User: A phenylalanine stands out from a helix of this Campylobacter DUF2018 domain protein, with a nanobody modelled against it. How do the two meet?

Target: MQISNQLNSVLQEYVQKTSLGDTSFSDMLEENLSKFDELEDKMKSITEQAKKDSDMFKVFDFMQIMNQLIYGNVSDKERSKLLAKAKEISQSV

Starting nanobody: QLQLVESGGGLVQAGGSMRLSCAASRNIDKYSVGWHRQAPGKQRELVAKIYSGGTNYADSVKGRFTISRDNTKNTVYLQMNSLKVEDTAVYYCAAQNYLEDEDYWGQGTQVTVSS

Computed backbone of the complex, before any changes:
């Protein structure tokens, strides 16, 4: 599986896990933190697959953006900008 | 605006060590900071990056170069050990804020490794 497809899959999974219209923010955070362990394992596996320096640095950038999305205290506007950047990176690998 | 100033470059013998500094004009904790280099006649390449506690390196420098950050001085360092002639280049620091799609570059510092 191409790294680009795997990064996109991580991004789609994050979006799926955070798209709960009626769930309170605190409930969503606790539930999503337990689910993010699986996502972190997937991201670690993807990192190990990057062989070229250019791919490795892009995967690094993607992982740091995801870390901000999962654990950072970002506003809705900031979240939208980070998601767009993560998508851009996933398509460039 | 963010100003970045590199320092610490110069002439060093192969096998030697050198530390570069990238001083920022304000807090850069939320920035991704990278060291790039450009040798004569070659494309600029990223050699090390630091962001949010994570670091990463190009294969050619892994194990020899260490990027670090001193938050109290708004400064990012590149410690270069076991230097080789092929490390000769102008080294630039760059800072990137993904939230604002901002990209800032220093003026560069020359590193020359003699055999």
């Amino acid at each position: 599986m191409q790294i680009s497809n795997q990064l996109n899959s991580v991004l789609q999974e994050y979006v799926q896990k955070t798209s709960l219209g009626d769930t309170s923010f605190s409930d969503m955070l606790e539930e999503n933190l337990s689910k993010f362990d699986e996502l972190e394992d997937k991201m670690k596996s993807i990192t190990e697959q990057a062989k070229k320096d250019s791919d490795m640095f892009k995967v690094f950038d993607f992982m740091q953006i995801m870390n901000q999305l999962i654990y950072g205290n970002v506003s809705d506007k900031e979240r939208s900008k980070l998601l767009a950047k993560a998508k851009e990176i996933s398509q460039s690998v | 605006q963010l100003q970045l100033v590199e320092s610490g470059g110069g002439l060093v013998q192969a096998g030697g060590s050198m530390r570069l500094s990238c001083a920022a004009s304000r807090n850069i904790d939320k920035y991704s900071v990278g060291w790039h280099r450009q040798a004569p006649g070659k494309q600029r390449e990223l050699v090390a990056k630091i962001y949010s506690g994570g670091t990463n390196y190009a294969d050619s420098v892994k194990g020899r170069f260490t990027i670090s950050r001193d938050n109290t001085k708004n400064t990012v360092y590149l410690q270069m050990n076991s230097l080789k002639v092929e490390d000769t280049a102008v080294y630039y620091c760059a800072a990137q804020n993904y939230l604002e799609d901002e990209d800032y570059w220093g003026q560069g510092t020359q590193v020359t490794v003699s055999s």

Advisor: That is target F60, numbering each chain sequentially rather than by an antibody scheme. With target F57, it offers an aromatic surface to the binder's CDR2 loop, whose K49 also forms a salt bridge with target D61. CDR3 reaches toward target K81 and L82. Every structure here, and every gain, loss or tie, is computed rather than measured.

User: What happens with Y to F at position 57, Y to F at position 98 and L to W at position 99 of the binder?

Advisor: The modelled interface deteriorates sharply. Originally, binder Y98 hydrogen-bonds to target D61, L99 rests against target E78 and L82, and Y57 makes only glancing contact. The variant cannot be placed reliably, and no single replacement can be blamed.

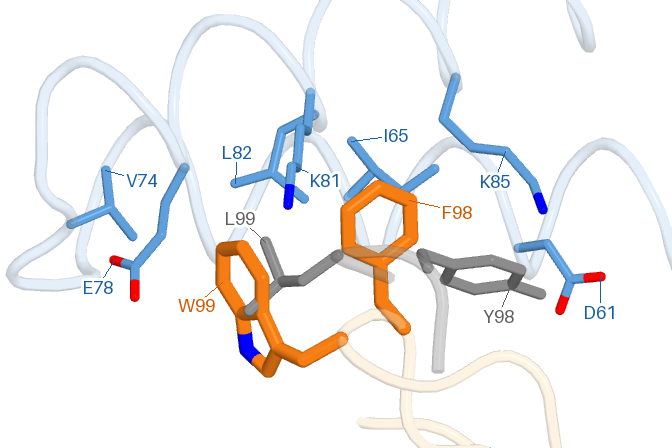
Y to F at position 98 and L to W at position 99 near target D61, E78 and L82, with old side chains gray, new ones orange and target residues blue. Dashes in these pictures mark polar contacts in a single prediction; some don't hold up in repeat predictions, and the text doesn't count them.

User: And Y to Q at position 51, Y to L at position 57 and Q to W at position 96?

Advisor: Again the modelled interface deteriorates badly, leaving no dependable arrangement to inspect. Of the original residues, only binder Y51 is well engaged, lying against target F60 and Q64 and hydrogen-bonding to Q68. Losing its ring may matter, but that is not isolated. The start remains the incumbent, the best design so far.

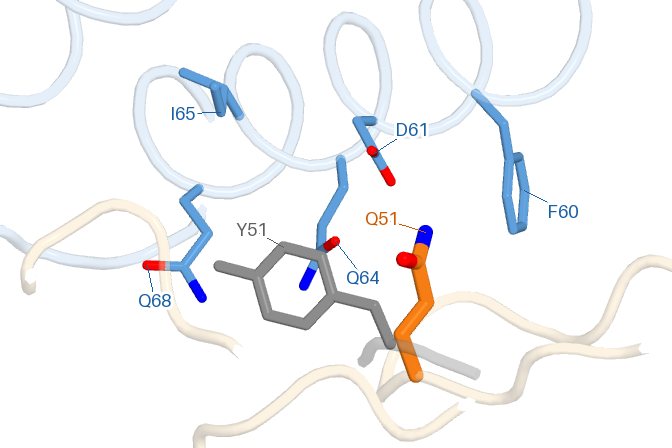
Y to Q at position 51, with target F60, Q64 and Q68.

User: What about Y to W at position 51?

Advisor: The modelled interface improves, and this variant becomes the incumbent. Tryptophan gives up the hydrogen bond to target Q68 but extends from F60 and Q64 to M63 and N67, so broader coverage of the helix probably helps. Binder S32 gains a hydrogen bond to target Q64, and binder D101 takes over from E100 in pairing with target K81.

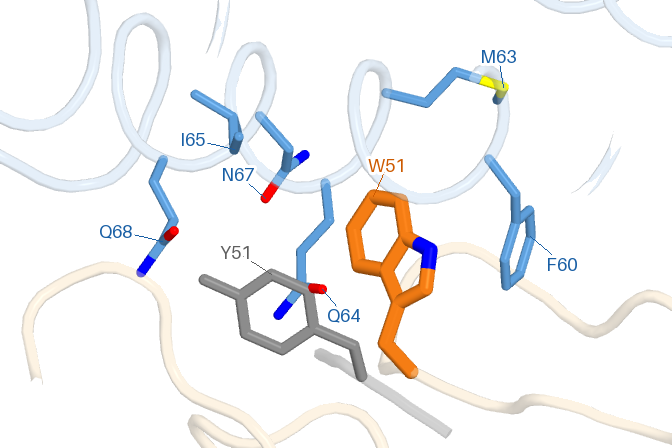
Y to W at position 51, with target F60, M63, Q64 and N67.

User: And W to F at position 51?

Advisor: The modelled interface deteriorates, so W51 stays. The smaller ring trades target M63 and N67 for D61 and I65, which may suit it less. Its backbone gains a hydrogen bond to target Q64, while binder S32 loses its own.

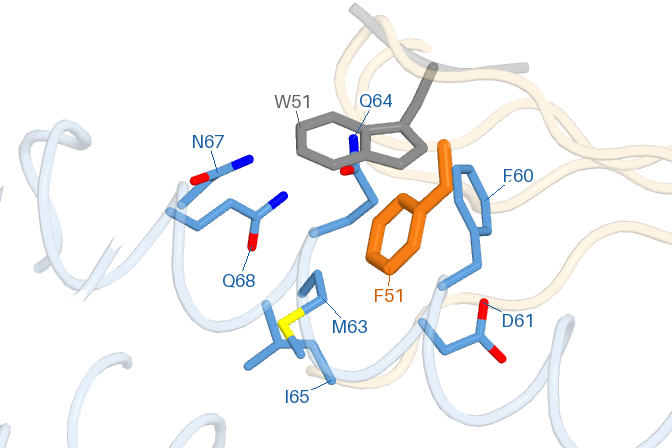
W to F at position 51, with target F60, M63, I65 and N67.

User: How about Y to H at position 57, Y to R at position 98 and L to I at position 99?

Advisor: The modelled interface deteriorates severely, with no trustworthy placement. In the incumbent, binder Y98 lies along target I65, K85 and I89, and L99 meets target L82. Arginine's charge or isoleucine's branching could fit poorly there, but the effects cannot be separated.

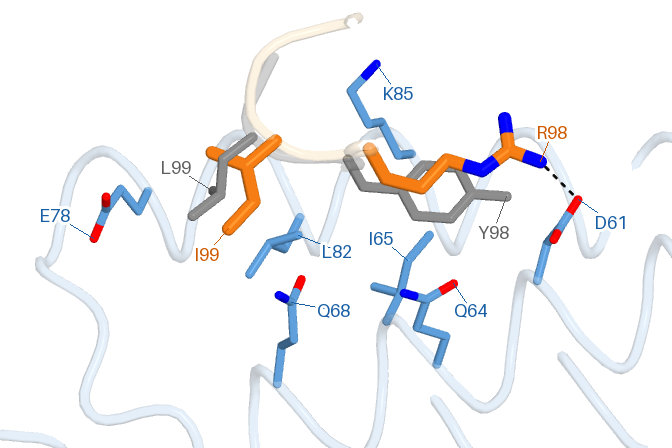
Y to R at position 98 and L to I at position 99, with target I65, L82 and K85.

User: What does Y to F at position 57 do alone?

Advisor: It leaves the modelled interface essentially unchanged and is not kept. Either ring only grazes target M56 and F57. This hints that the opening variant suffered from its CDR3 replacements, although the background differs.

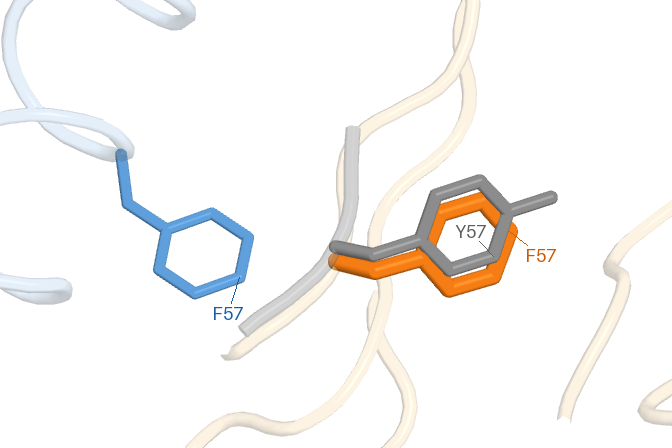
Y to F at position 57 of the binder, beside target F57.

User: And G to K at position 54?

Advisor: The modelled interface holds level, so glycine stays. Lysine reaches target F60 and Q64, where glycine hardly meets F60. However, binder W51 shifts off target M63 and N67, and binder S32 loses its hydrogen bond, so gains and losses may cancel.

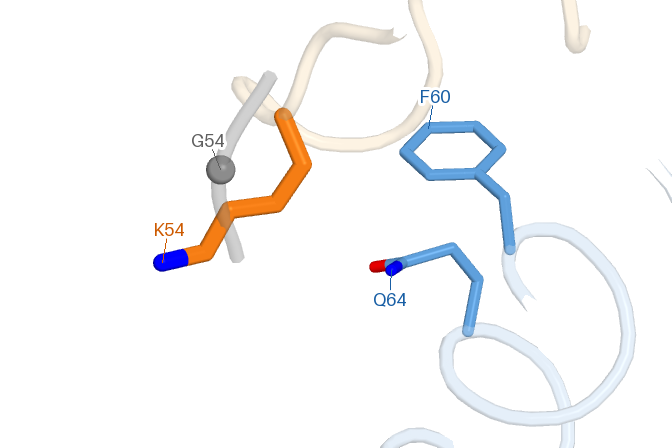
G to K at position 54, with target F60 and Q64.

User: What about N to L at position 56?

Advisor: The modelled interface deteriorates greatly. Leucine keeps asparagine's contacts with target M56 and F60 and adds F57, while binder D101 loses its salt bridge to target K81. These contacts do not readily explain so large a drop.

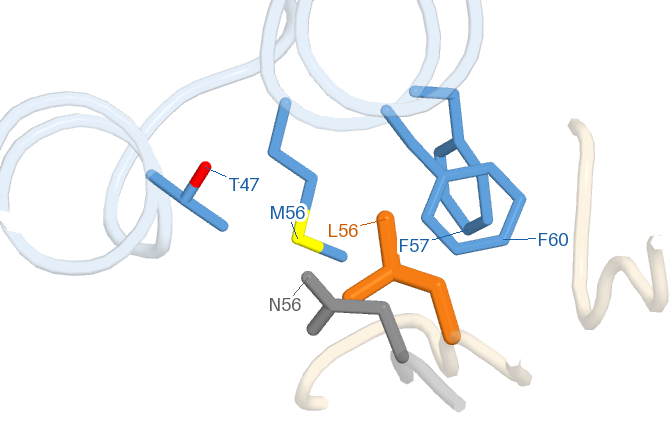
N to L at position 56, with target M56, F57 and F60.

User: And Y to L at position 98?

Advisor: There is little change in the modelled interface, and the incumbent stands. Leucine still touches target D61, Q64 and I65, but loses K85, I89 and the hydrogen bond to D61. Polar links to target Q64 and K81 also disappear elsewhere. The retained packing apparently suffices.

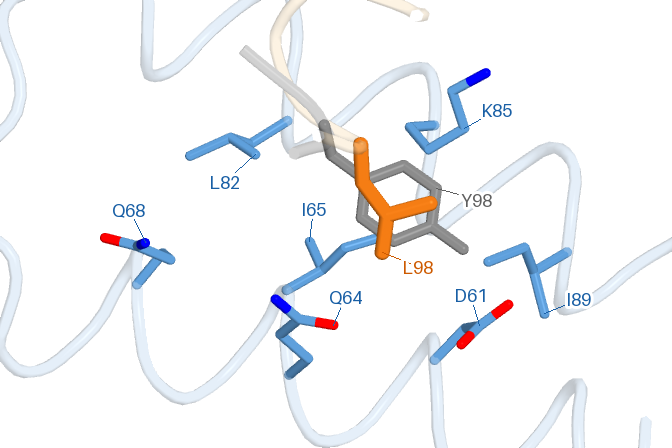
Y to L at position 98, with target D61, Q64, I65 and K85.

User: What does I to T at position 50 do?

Advisor: The modelled interface stays much the same, plausibly because both residues merely brush target F60. Isoleucine is retained.

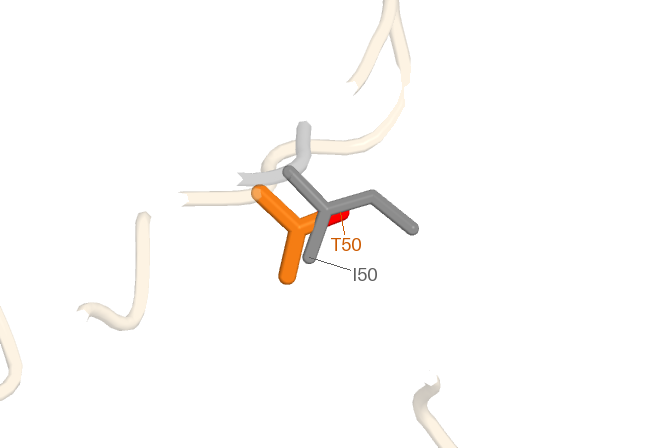
I to T at position 50, with no target residue near enough to draw.

User: How about N to V at position 56?

Advisor: The modelled interface improves, making this the incumbent. Valine adds target F57 to the contacts with M56 and F60, and binder A58 settles against F57 too. Leucine reaches the same nonpolar patch yet fares far worse, so the benefit probably depends on valine's compact shape as well as its hydrophobicity.

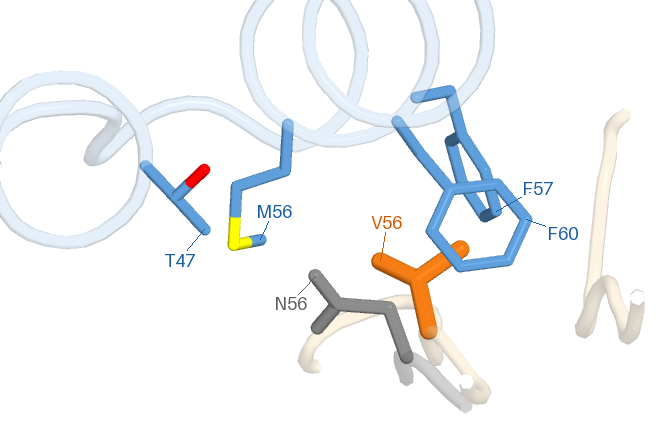
N to V at position 56, with target M56, F57 and F60.

User: And A to I at position 58?

Advisor: Here the modelled interface deteriorates steeply. Alanine sits against target F57, whereas isoleucine also meets target D53. The added nonpolar bulk may crowd that charged residue.

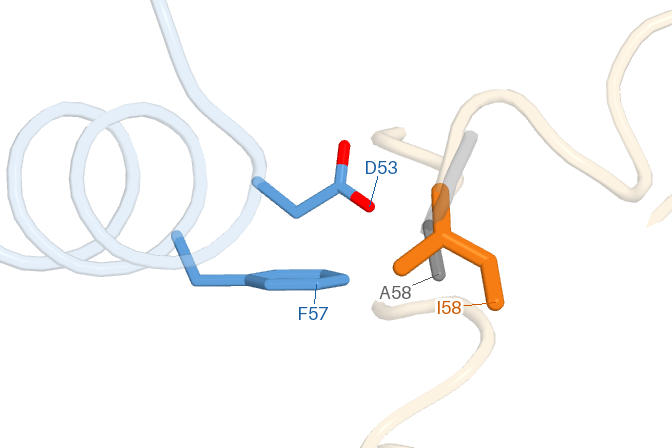
A to I at position 58, with target D53 and F57.

User: What about Q to K at position 96?

Advisor: The modelled interface is about as before, and glutamine stays. Both residues only skim target Q64, and the new charge finds no partner.

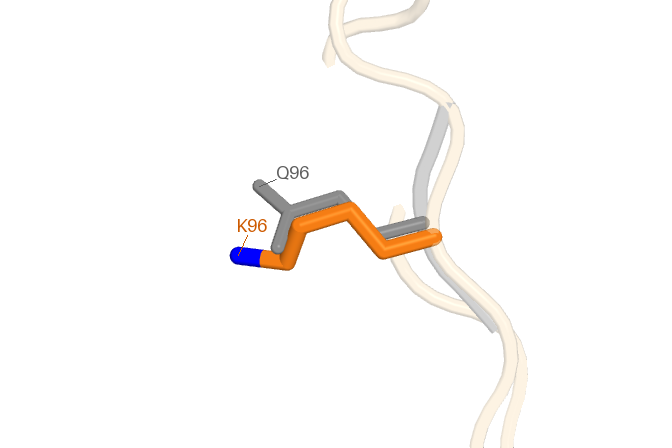
Q to K at position 96, with no target residue within drawing range.

User: What follows from W to Y at position 51, S to F at position 52 and G to M at position 54?

Advisor: The modelled interface improves, and all three enter the incumbent. Binder Y51 keeps tryptophan's packing partners and adds a hydrogen bond to target N67. Binder M54 spreads over target E40, F60 and M63, where glycine offered almost nothing. Binder F52 just grazes target N67, while serine had no lasting contact. Elsewhere, the backbone of binder Q96 bonds to target Q64, and binder L99 reaches target V74. Tyrosine trails tryptophan in the earlier setting, so its new neighbors may complement it, but no replacement earns the credit alone.

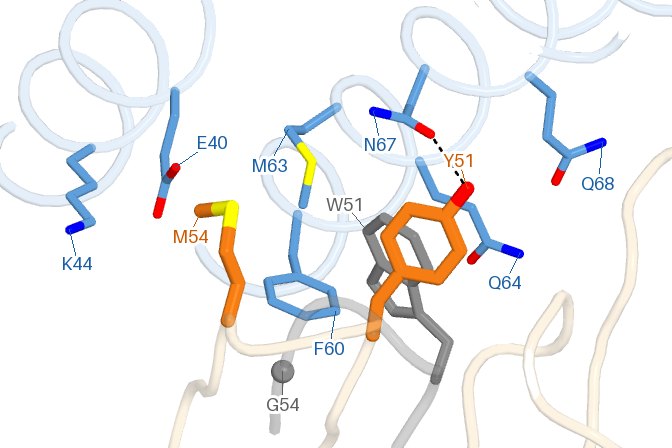
W to Y at position 51 and G to M at position 54, with target E40, F60, M63 and N67.

User: And S to R at position 32?

Advisor: The modelled interface deteriorates drastically, and the binder's position becomes uncertain. Serine hydrogen-bonds to target Q64, and a long, charged arginine may not fit that space.

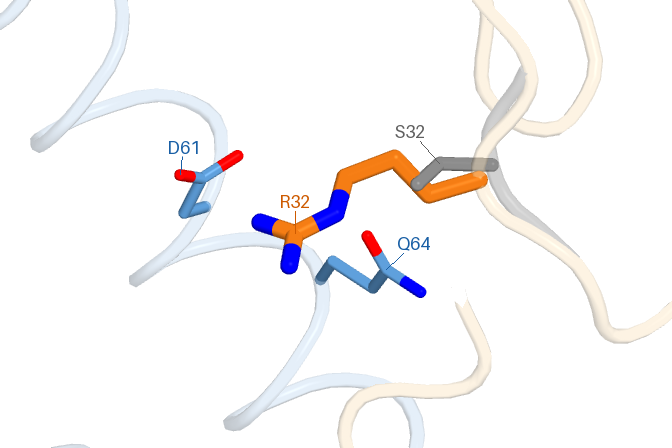
S to R at position 32, with the variant overlaid on the earlier design's pose near target D61 and Q64.

User: What about T to S at position 55?

Advisor: The modelled interface is steady, so threonine remains. Either residue scarcely reaches target F60, suggesting that the methyl group matters little.

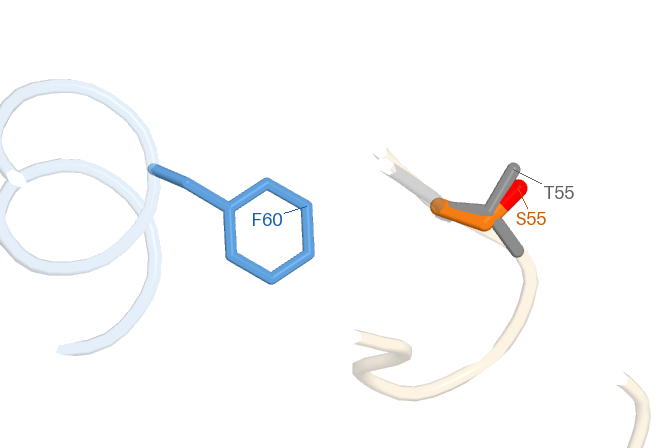
T to S at position 55, beside target F60.

User: Which design comes out best?

Advisor: It is this incumbent: QLQLVESGGGLVQAGGSMRLSCAASRNIDKYSVGWHRQAPGKQRELVAKIYFGMTVYADSVKGRFTISRDNTKNTVYLQMNSLKVEDTAVYYCAAQNYLEDEDYWGQGTQVTVSS

It carries S to F at position 52, G to M at position 54 and N to V at position 56, with position 51 back at tyrosine. Its interface is confidently predicted and improves greatly on the start.

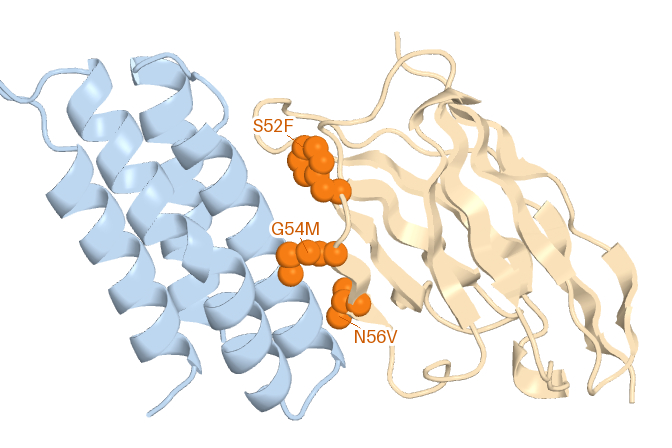
The whole final complex, with the target pale blue, the binder pale orange and side chains that differ from the start as orange spheres.

User: So what does this target want from a binder?

Advisor: The predictions favor close-fitting nonpolar cover over target M56, F57, F60 and M63. On the binder, that means compact valine at 56, small alanine at 58, and an aromatic at 51 that reaches target M63 and N67: tryptophan, or tyrosine accompanied by F52 and M54.

Around this core, the best model pairs binder K49 with target D61, binder D101 with target K81, and binder S32 with target Q64. Binder position 98 accepts tyrosine or leucine against target I65, and binder L99 covers target V74 and L82, though it is never varied alone. The single replacements at peripheral binder positions 50, 55, 57 and 96 make little difference. The predictions argue against phenylalanine at 51, the joint replacements tried at 98 and 99, and bulky choices where smaller residues serve: arginine at 32, leucine at 56 and isoleucine at 58.